A phenylalanine in the middle of a helix, one turn along from a pair of others, is the most distinctive residue of this site on the putative oxidoreductase DltE from Bacteroidota. Leucines, tyrosines and small polar side chains surround it. The binder is an 84-residue minibinder built on three helices.

Target sequence: MINVTSGLAFVPYTKVPVYSATKAFFHSFTLSLQYLLQSKNIEVIEIIPPALNTDLGGKGLHDAAPPVSDFIQAIFNQLQAGKTELTFSFSEVLVKANPEELKSAFQRLNPS

Starting binder: GISMKRLKDLIAAVGEMRVKAQQYDLDDSEESKKELLRGMYDVLEAMEELIDDTDEEDRELIEENLGSNNMSQLKAIIKMLENQ

All structures and outcomes here come from computation, not from measured affinities. Each candidate is compared with the parent sequence, the best design up to that point, and every swap is in the binder. The starting design has no reliable placement on the target, so its residues have no assignable contacts.

## Candidate 1: positions 69 and 81

Two swaps in the third helix, asparagine 69 to arginine and leucine 81 to serine, replace residues with no known partners. The candidate is a poorer predicted binder, and both are dropped. Its placement is also uncertain. The added charge or the lost hydrophobic side chain could be responsible, but the two cannot be separated.

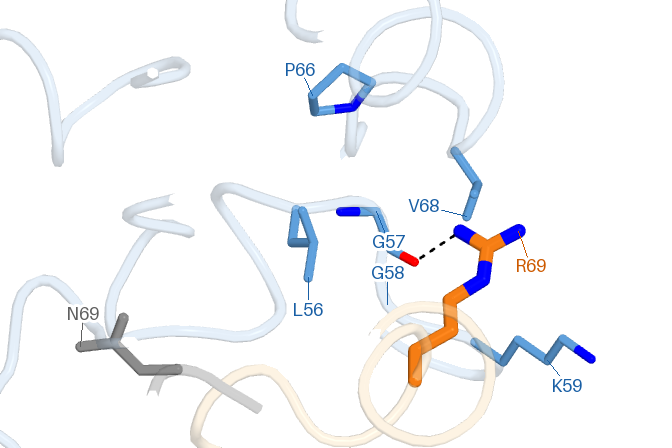
Asparagine 69 to arginine, with the old binder laid onto the new pose, shows the old side chain in gray, the new in orange, and target residues including Leu56, Lys59 and Pro66 in blue. Dashes in these pictures mark polar contacts in a single prediction; the text follows the consensus of the predictions, so the two can differ.

## Candidate 2: position 2

Isoleucine 2 to valine shortens a loop residue at the binder's N-terminus by one carbon. The swap is predicted to be harmless, though it is no gain and is not kept. The binder still lacks a defined position on the target.

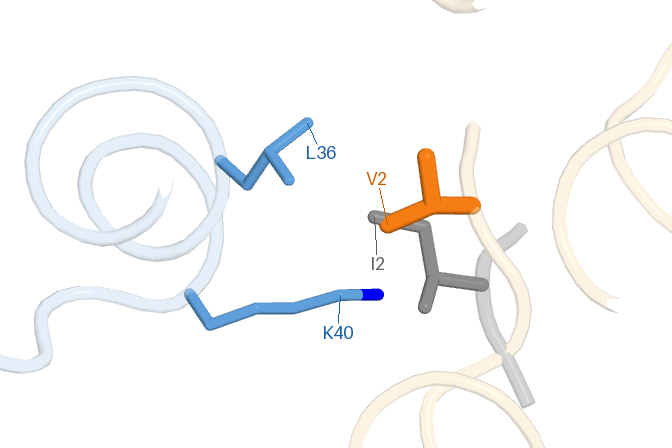
Isoleucine 2 to valine is shown with target Leu36 and Lys40.

## Candidate 3: position 36

In the second helix, leucine 36 to valine introduces a smaller, beta-branched side chain. Predicted binding is essentially unchanged, and leucine stays. Valine generally suits helices less well, but no cost is evident in this unsettled complex.

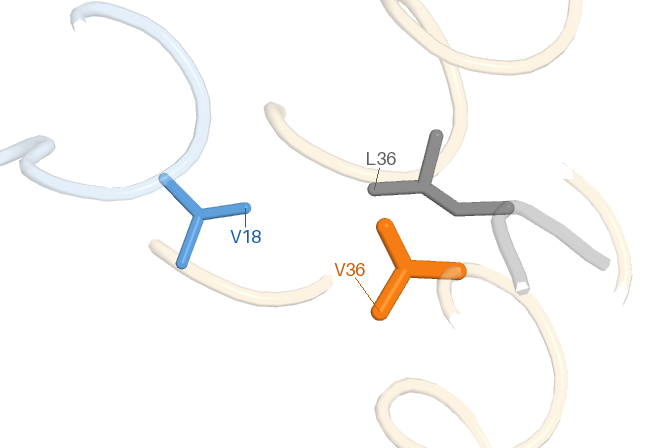
Leucine 36 to valine appears beside target Val18.

## Candidate 4: position 65

Asparagine 65 to phenylalanine trades a polar amide in the third helix for an aromatic ring. The modelled effect is neutral, so the parent sequence stands. Extra hydrophobic surface here is not enough to fix the binder in place.

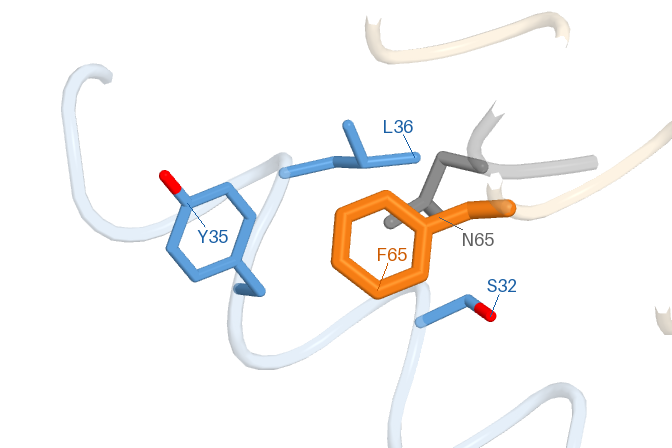
Asparagine 65 to phenylalanine is drawn with target Ser32, Tyr35 and Leu36.

## Candidate 5: positions 69 and 81

This candidate combines asparagine 69 to alanine with leucine 81 to isoleucine. The pair is predicted to be harmless, leaves the placement unresolved and is not retained. Unlike candidate 1, it adds no charge and keeps position 81 hydrophobic, and either difference might explain the milder result.

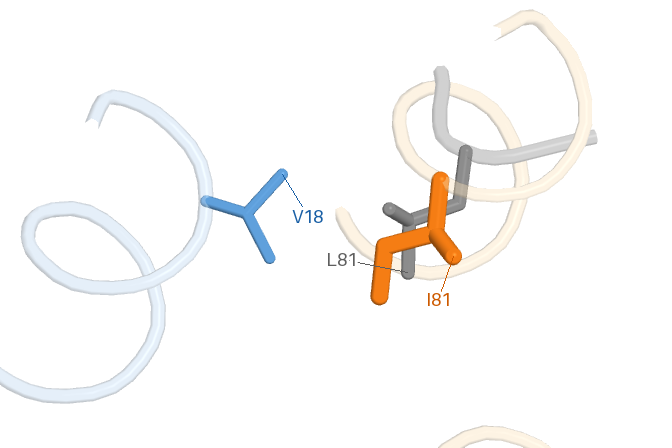
Leucine 81 to isoleucine is shown near target Val18.

## Candidate 6: position 18

Arginine 18 to leucine replaces a long, positive side chain in the first helix with a hydrophobic one. The candidate is neither a better nor a poorer predicted binder, and arginine remains. No dependable contacts emerge.

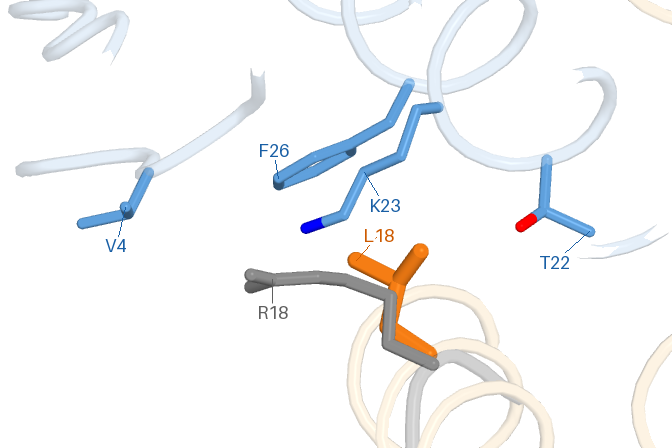
Arginine 18 to leucine appears with target Val4, Thr22, Lys23 and Phe26.

## Candidate 7: positions 22 and 66

Glutamine 22 to lysine adds a charge to the first helix, while leucine 66 to phenylalanine enlarges a hydrophobic residue in the third. Together they leave predicted binding about level, and neither is adopted. With the complex still ill-defined, two negligible effects cannot be told from two that cancel.

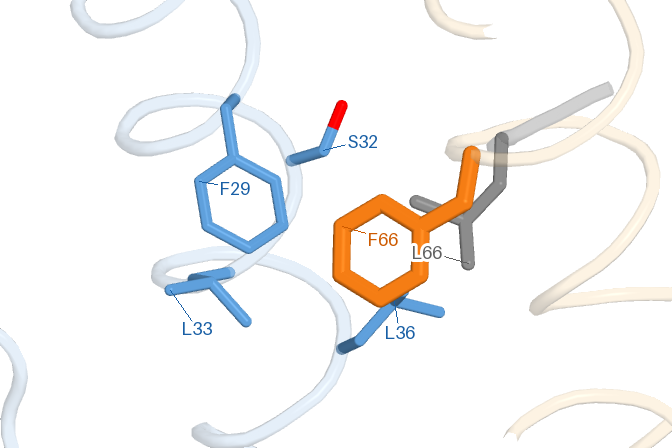
Leucine 66 to phenylalanine is drawn with target Phe29, Ser32, Leu33 and Leu36.

## Candidate 8: position 65

Asparagine 65 to tryptophan places the largest aromatic side chain on the third helix. This swap is predicted to be harmless and is set aside. Like phenylalanine, tryptophan yields no settled complex, suggesting that this position accepts bulk without profiting from it.

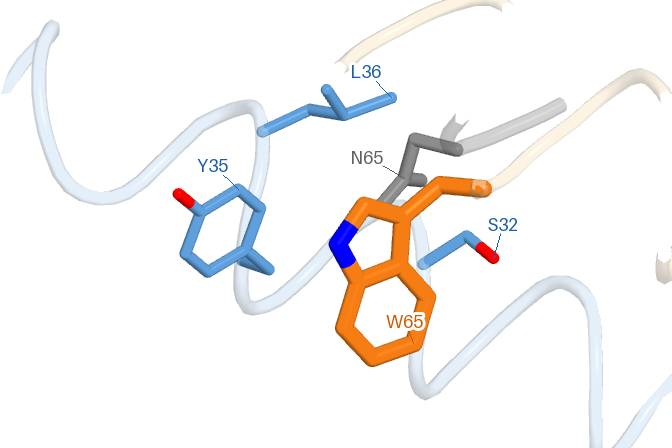
Asparagine 65 to tryptophan is shown with target Ser32, Tyr35 and Leu36.

## Candidate 9: position 70

Further along the same helix, asparagine 70 to tryptophan exchanges a compact hydrogen-bonding group for a double ring. The swap is predicted to be harmful and is discarded. Crowding or loss of the amide is a possible cause, but there are no trustworthy contacts to confirm either.

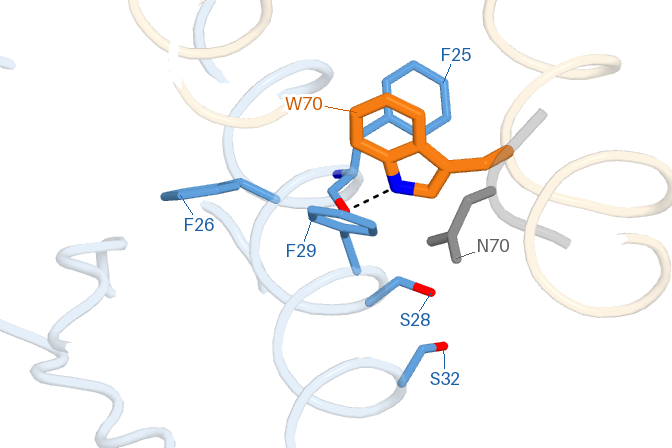
Asparagine 70 to tryptophan appears among target Phe25, Phe26, Ser28, Phe29 and Ser32.

## Candidate 10: position 73

Glutamine 73 to methionine keeps a similar length in the third helix but removes the polar tip. Predicted binding hardly moves, and glutamine is retained. The binder's orientation remains uncertain.

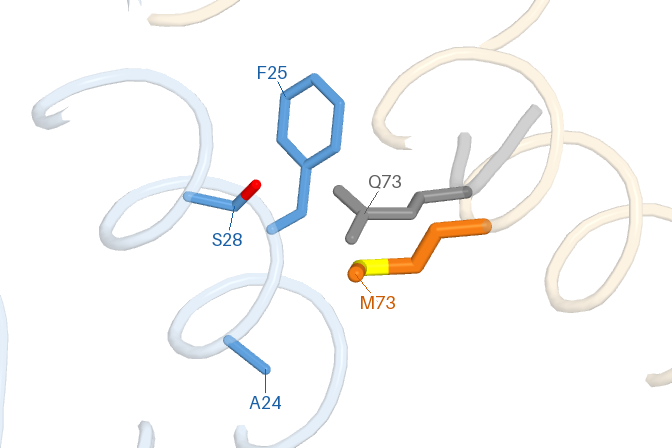
Glutamine 73 to methionine is drawn with target Ala24, Phe25 and Ser28.

## Candidate 11: position 4

Near the start of the first helix, methionine 4 to lysine turns a flexible hydrophobic residue into a charged one. The change is predicted to be harmless but is not taken forward. No firm interface forms to show how the charge is accommodated.

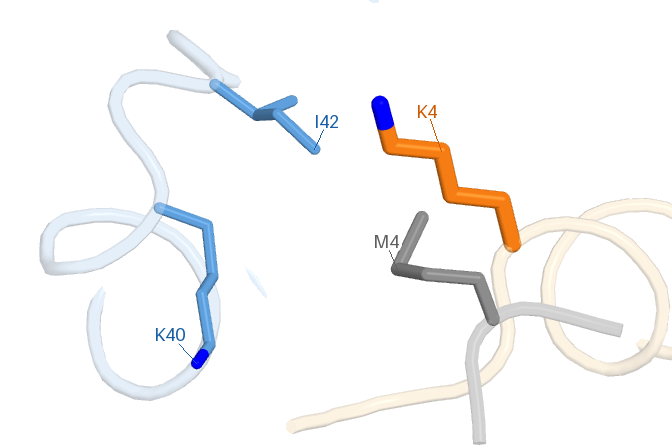
Methionine 4 to lysine is shown with target Lys40 and Ile42.

## Candidate 12: positions 36 and 66

Leucine 36 to isoleucine and leucine 66 to methionine reshape hydrophobic residues in the second and third helices. The candidate roughly matches the parent sequence in predicted binding and does not replace it. Both swaps are conservative, which may be why the binder stays unanchored.

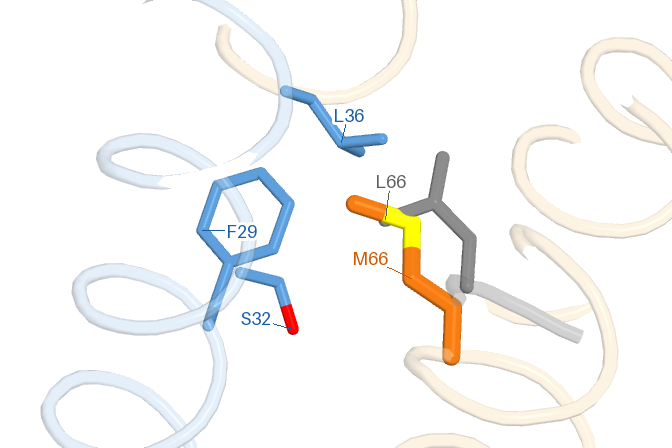
Leucine 66 to methionine appears with target Phe29, Ser32 and Leu36.

## Candidate 13: position 28

Aspartate 28 to proline removes a negative charge and restricts the backbone in the loop after the first helix. The predicted effect is negligible, and aspartate stays. Loops often accommodate proline, but this one brings no defined binding mode.

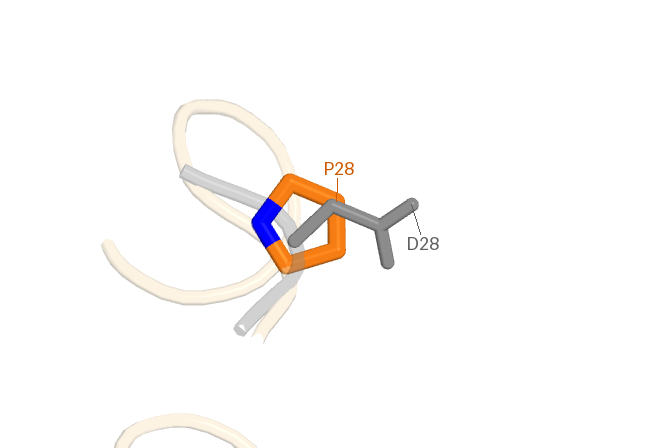
Aspartate 28 to proline is shown with the old binder laid onto the new pose and no target residue close enough to draw.

## Candidate 14: position 77

Isoleucine 77 to asparagine makes a hydrophobic position late in the third helix polar. A poorer predicted binder results, and the swap is rejected. Asparagine offers less nonpolar surface and is a weak helix former, so either packing or folding may suffer. The uncertain placement leaves the cause open.

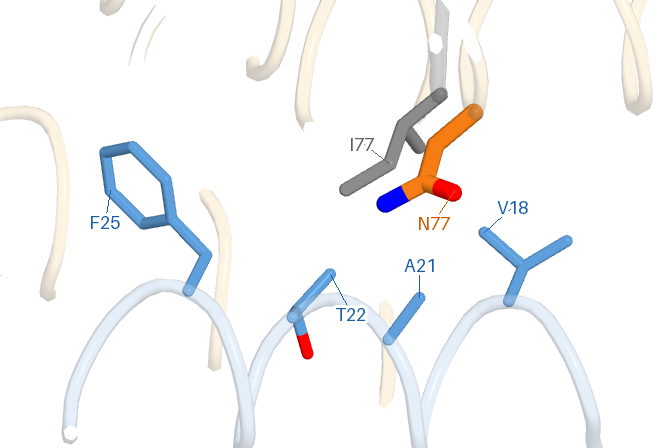
Isoleucine 77 to asparagine is drawn with target Val18, Ala21, Thr22 and Phe25.

## Candidate 15: position 25

Aspartate 25 to histidine replaces an acidic residue with no assigned partner, at the end of the first helix. The candidate is a far better predicted binder and becomes the parent sequence.

The complex now has a well-defined arrangement. Binder His25 rests against target Val16, Tyr19 and Asp55, and forms hydrogen bonds to the backbone of target Thr54 and Asp55. Its largely neutral ring can both pack and donate hydrogen bonds. Aspartate offers little packing surface and would probably be repelled by target Asp55. The swap therefore seems to remove an unfavorable charge pairing while supplying an anchor.

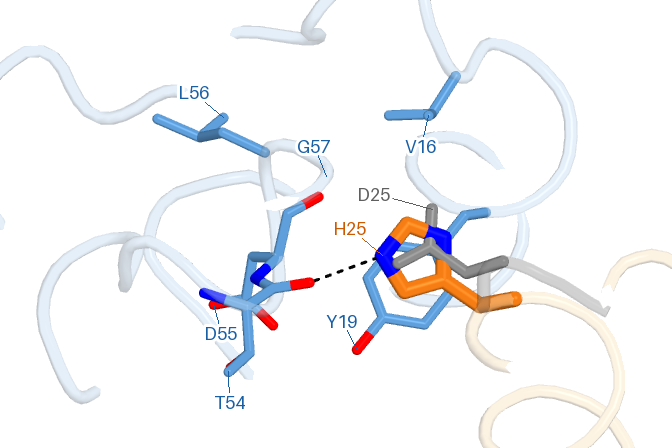
Aspartate 25 to histidine is shown with target Val16, Tyr19, Thr54, Asp55, Leu56 and Gly57.

## Candidate 16: position 74

Leucine 74 to isoleucine alters a third-helix residue that lies against target Phe25. The swap is predicted to be harmless and is not kept. Isoleucine touches the same ring, so either shape appears adequate. Elsewhere, binder Val14 gains contact with target Phe25, and binder Asn65 meets target Tyr35 and makes a backbone hydrogen bond with target Ser32. These additions bring no clear predicted benefit.

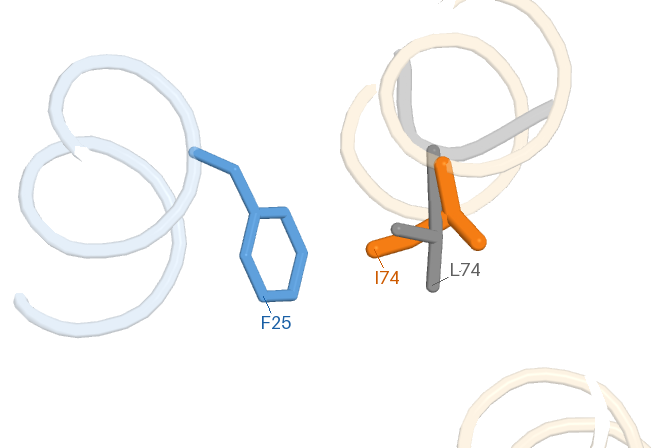
Leucine 74 to isoleucine appears beside target Phe25.

## Candidate 17: position 61

Leucine 61 to isoleucine changes the branching of a third-helix side chain in contact with target Tyr35. Predicted binding holds steady, and the parent sequence is unchanged. Isoleucine preserves the contact, suggesting that the tyrosine ring accepts either aliphatic partner.

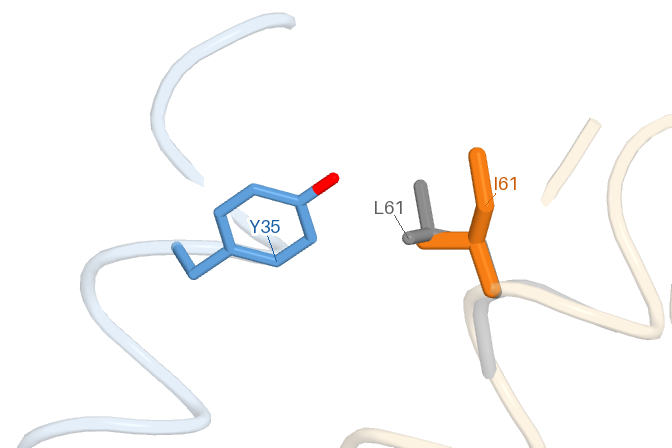
Leucine 61 to isoleucine is drawn beside target Tyr35.

## Candidate 18: positions 18 and 69

Arginine 18 to methionine, in the first helix, accompanies asparagine 69 to arginine, in the third. Binder Arg18 lies against target Phe26 and hydrogen-bonds to the backbone of target Val4, whereas binder Asn69 has no consistent partner. The pair is predicted to be helpful, and both swaps are kept.

Binder Met18 gives up the hydrogen bond but fits against target Thr22, Lys23 and Phe26. Binder Arg69 forms hydrogen bonds with target Ser28, including its backbone, and Ser32. Other binder residues adjust: Val14 reaches target Phe25, Leu66 reaches target Phe29, and Gln73 trades contact with target Phe25 for a hydrogen bond to target Ser28. Binder Met17 loses target Thr22 and Phe26.

An uncharged methionine plausibly sits more comfortably beside the target's lysine, while arginine has the reach to engage both serines. Neither swap can be credited alone. Leucine at position 18 makes no predicted difference in candidate 6, and Arg69 is part of the poorer candidate 1, but both lack His25 and a settled interface, and the latter also carries Ser81.

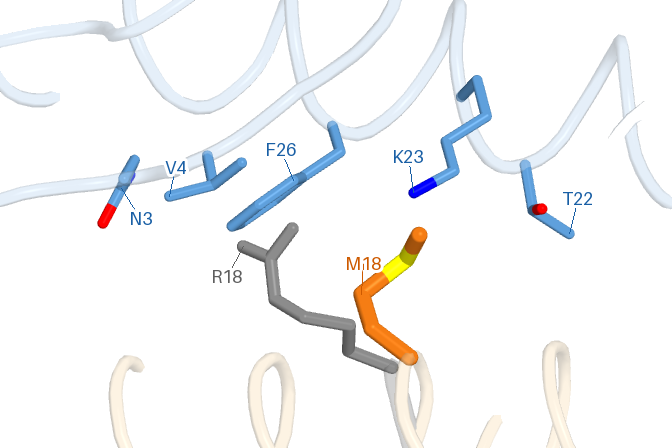
Arginine 18 to methionine is shown with target Asn3, Val4, Thr22, Lys23 and Phe26.

## The final design and its interface

Candidate 18 is the best design overall. It carries Met18, His25 and Arg69, has a confidently modelled interface and is a far better predicted binder than the start.

Final binder: GISMKRLKDLIAAVGEMMVKAQQYHLDDSEESKKELLRGMYDVLEAMEELIDDTDEEDRELIEENLGSRNMSQLKAIIKMLENQ

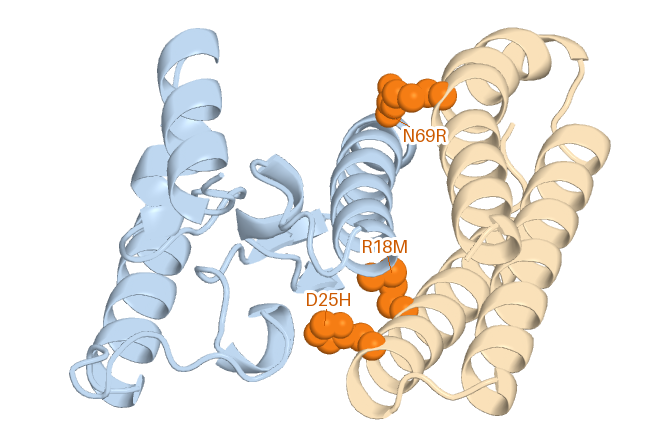
The whole final complex has the target in pale blue, the binder in pale orange, and side chains that differ from the start as orange spheres.

The predictions favor a hydrogen-bonding ring at binder position 25, beside target Tyr19 and Asp55. Histidine there gives the largest predicted gain, and binder Gln22 adds a hydrogen bond to the same tyrosine.

They also favor hydrophobic cover along the target helix. Binder Leu10, Val14, Met17, Met18, Met47, Leu66 and Leu74 enclose target Phe25, Phe26 and Phe29. At one end, binder Ile2, Met4, Leu7, Ile11, Leu61 and Ile62 cover target Leu33, Tyr35, Leu36 and Leu37. At the other, binder Ile77, Met80 and Leu81 cover the stretch around target Val18 and Ala21. Isoleucine serves about as well as leucine at binder positions 61 and 74. Target Ser28 and Ser32 form a polar edge, met by binder Arg69, Asn70 and Gln73, although the predicted benefit of Arg69 is seen only together with Met18.

The predictions argue against aspartate at binder position 25. More tentatively, because the evidence comes from uncertain complexes, they disfavor tryptophan at position 70, asparagine at position 77, and serine at position 81 combined with arginine at 69.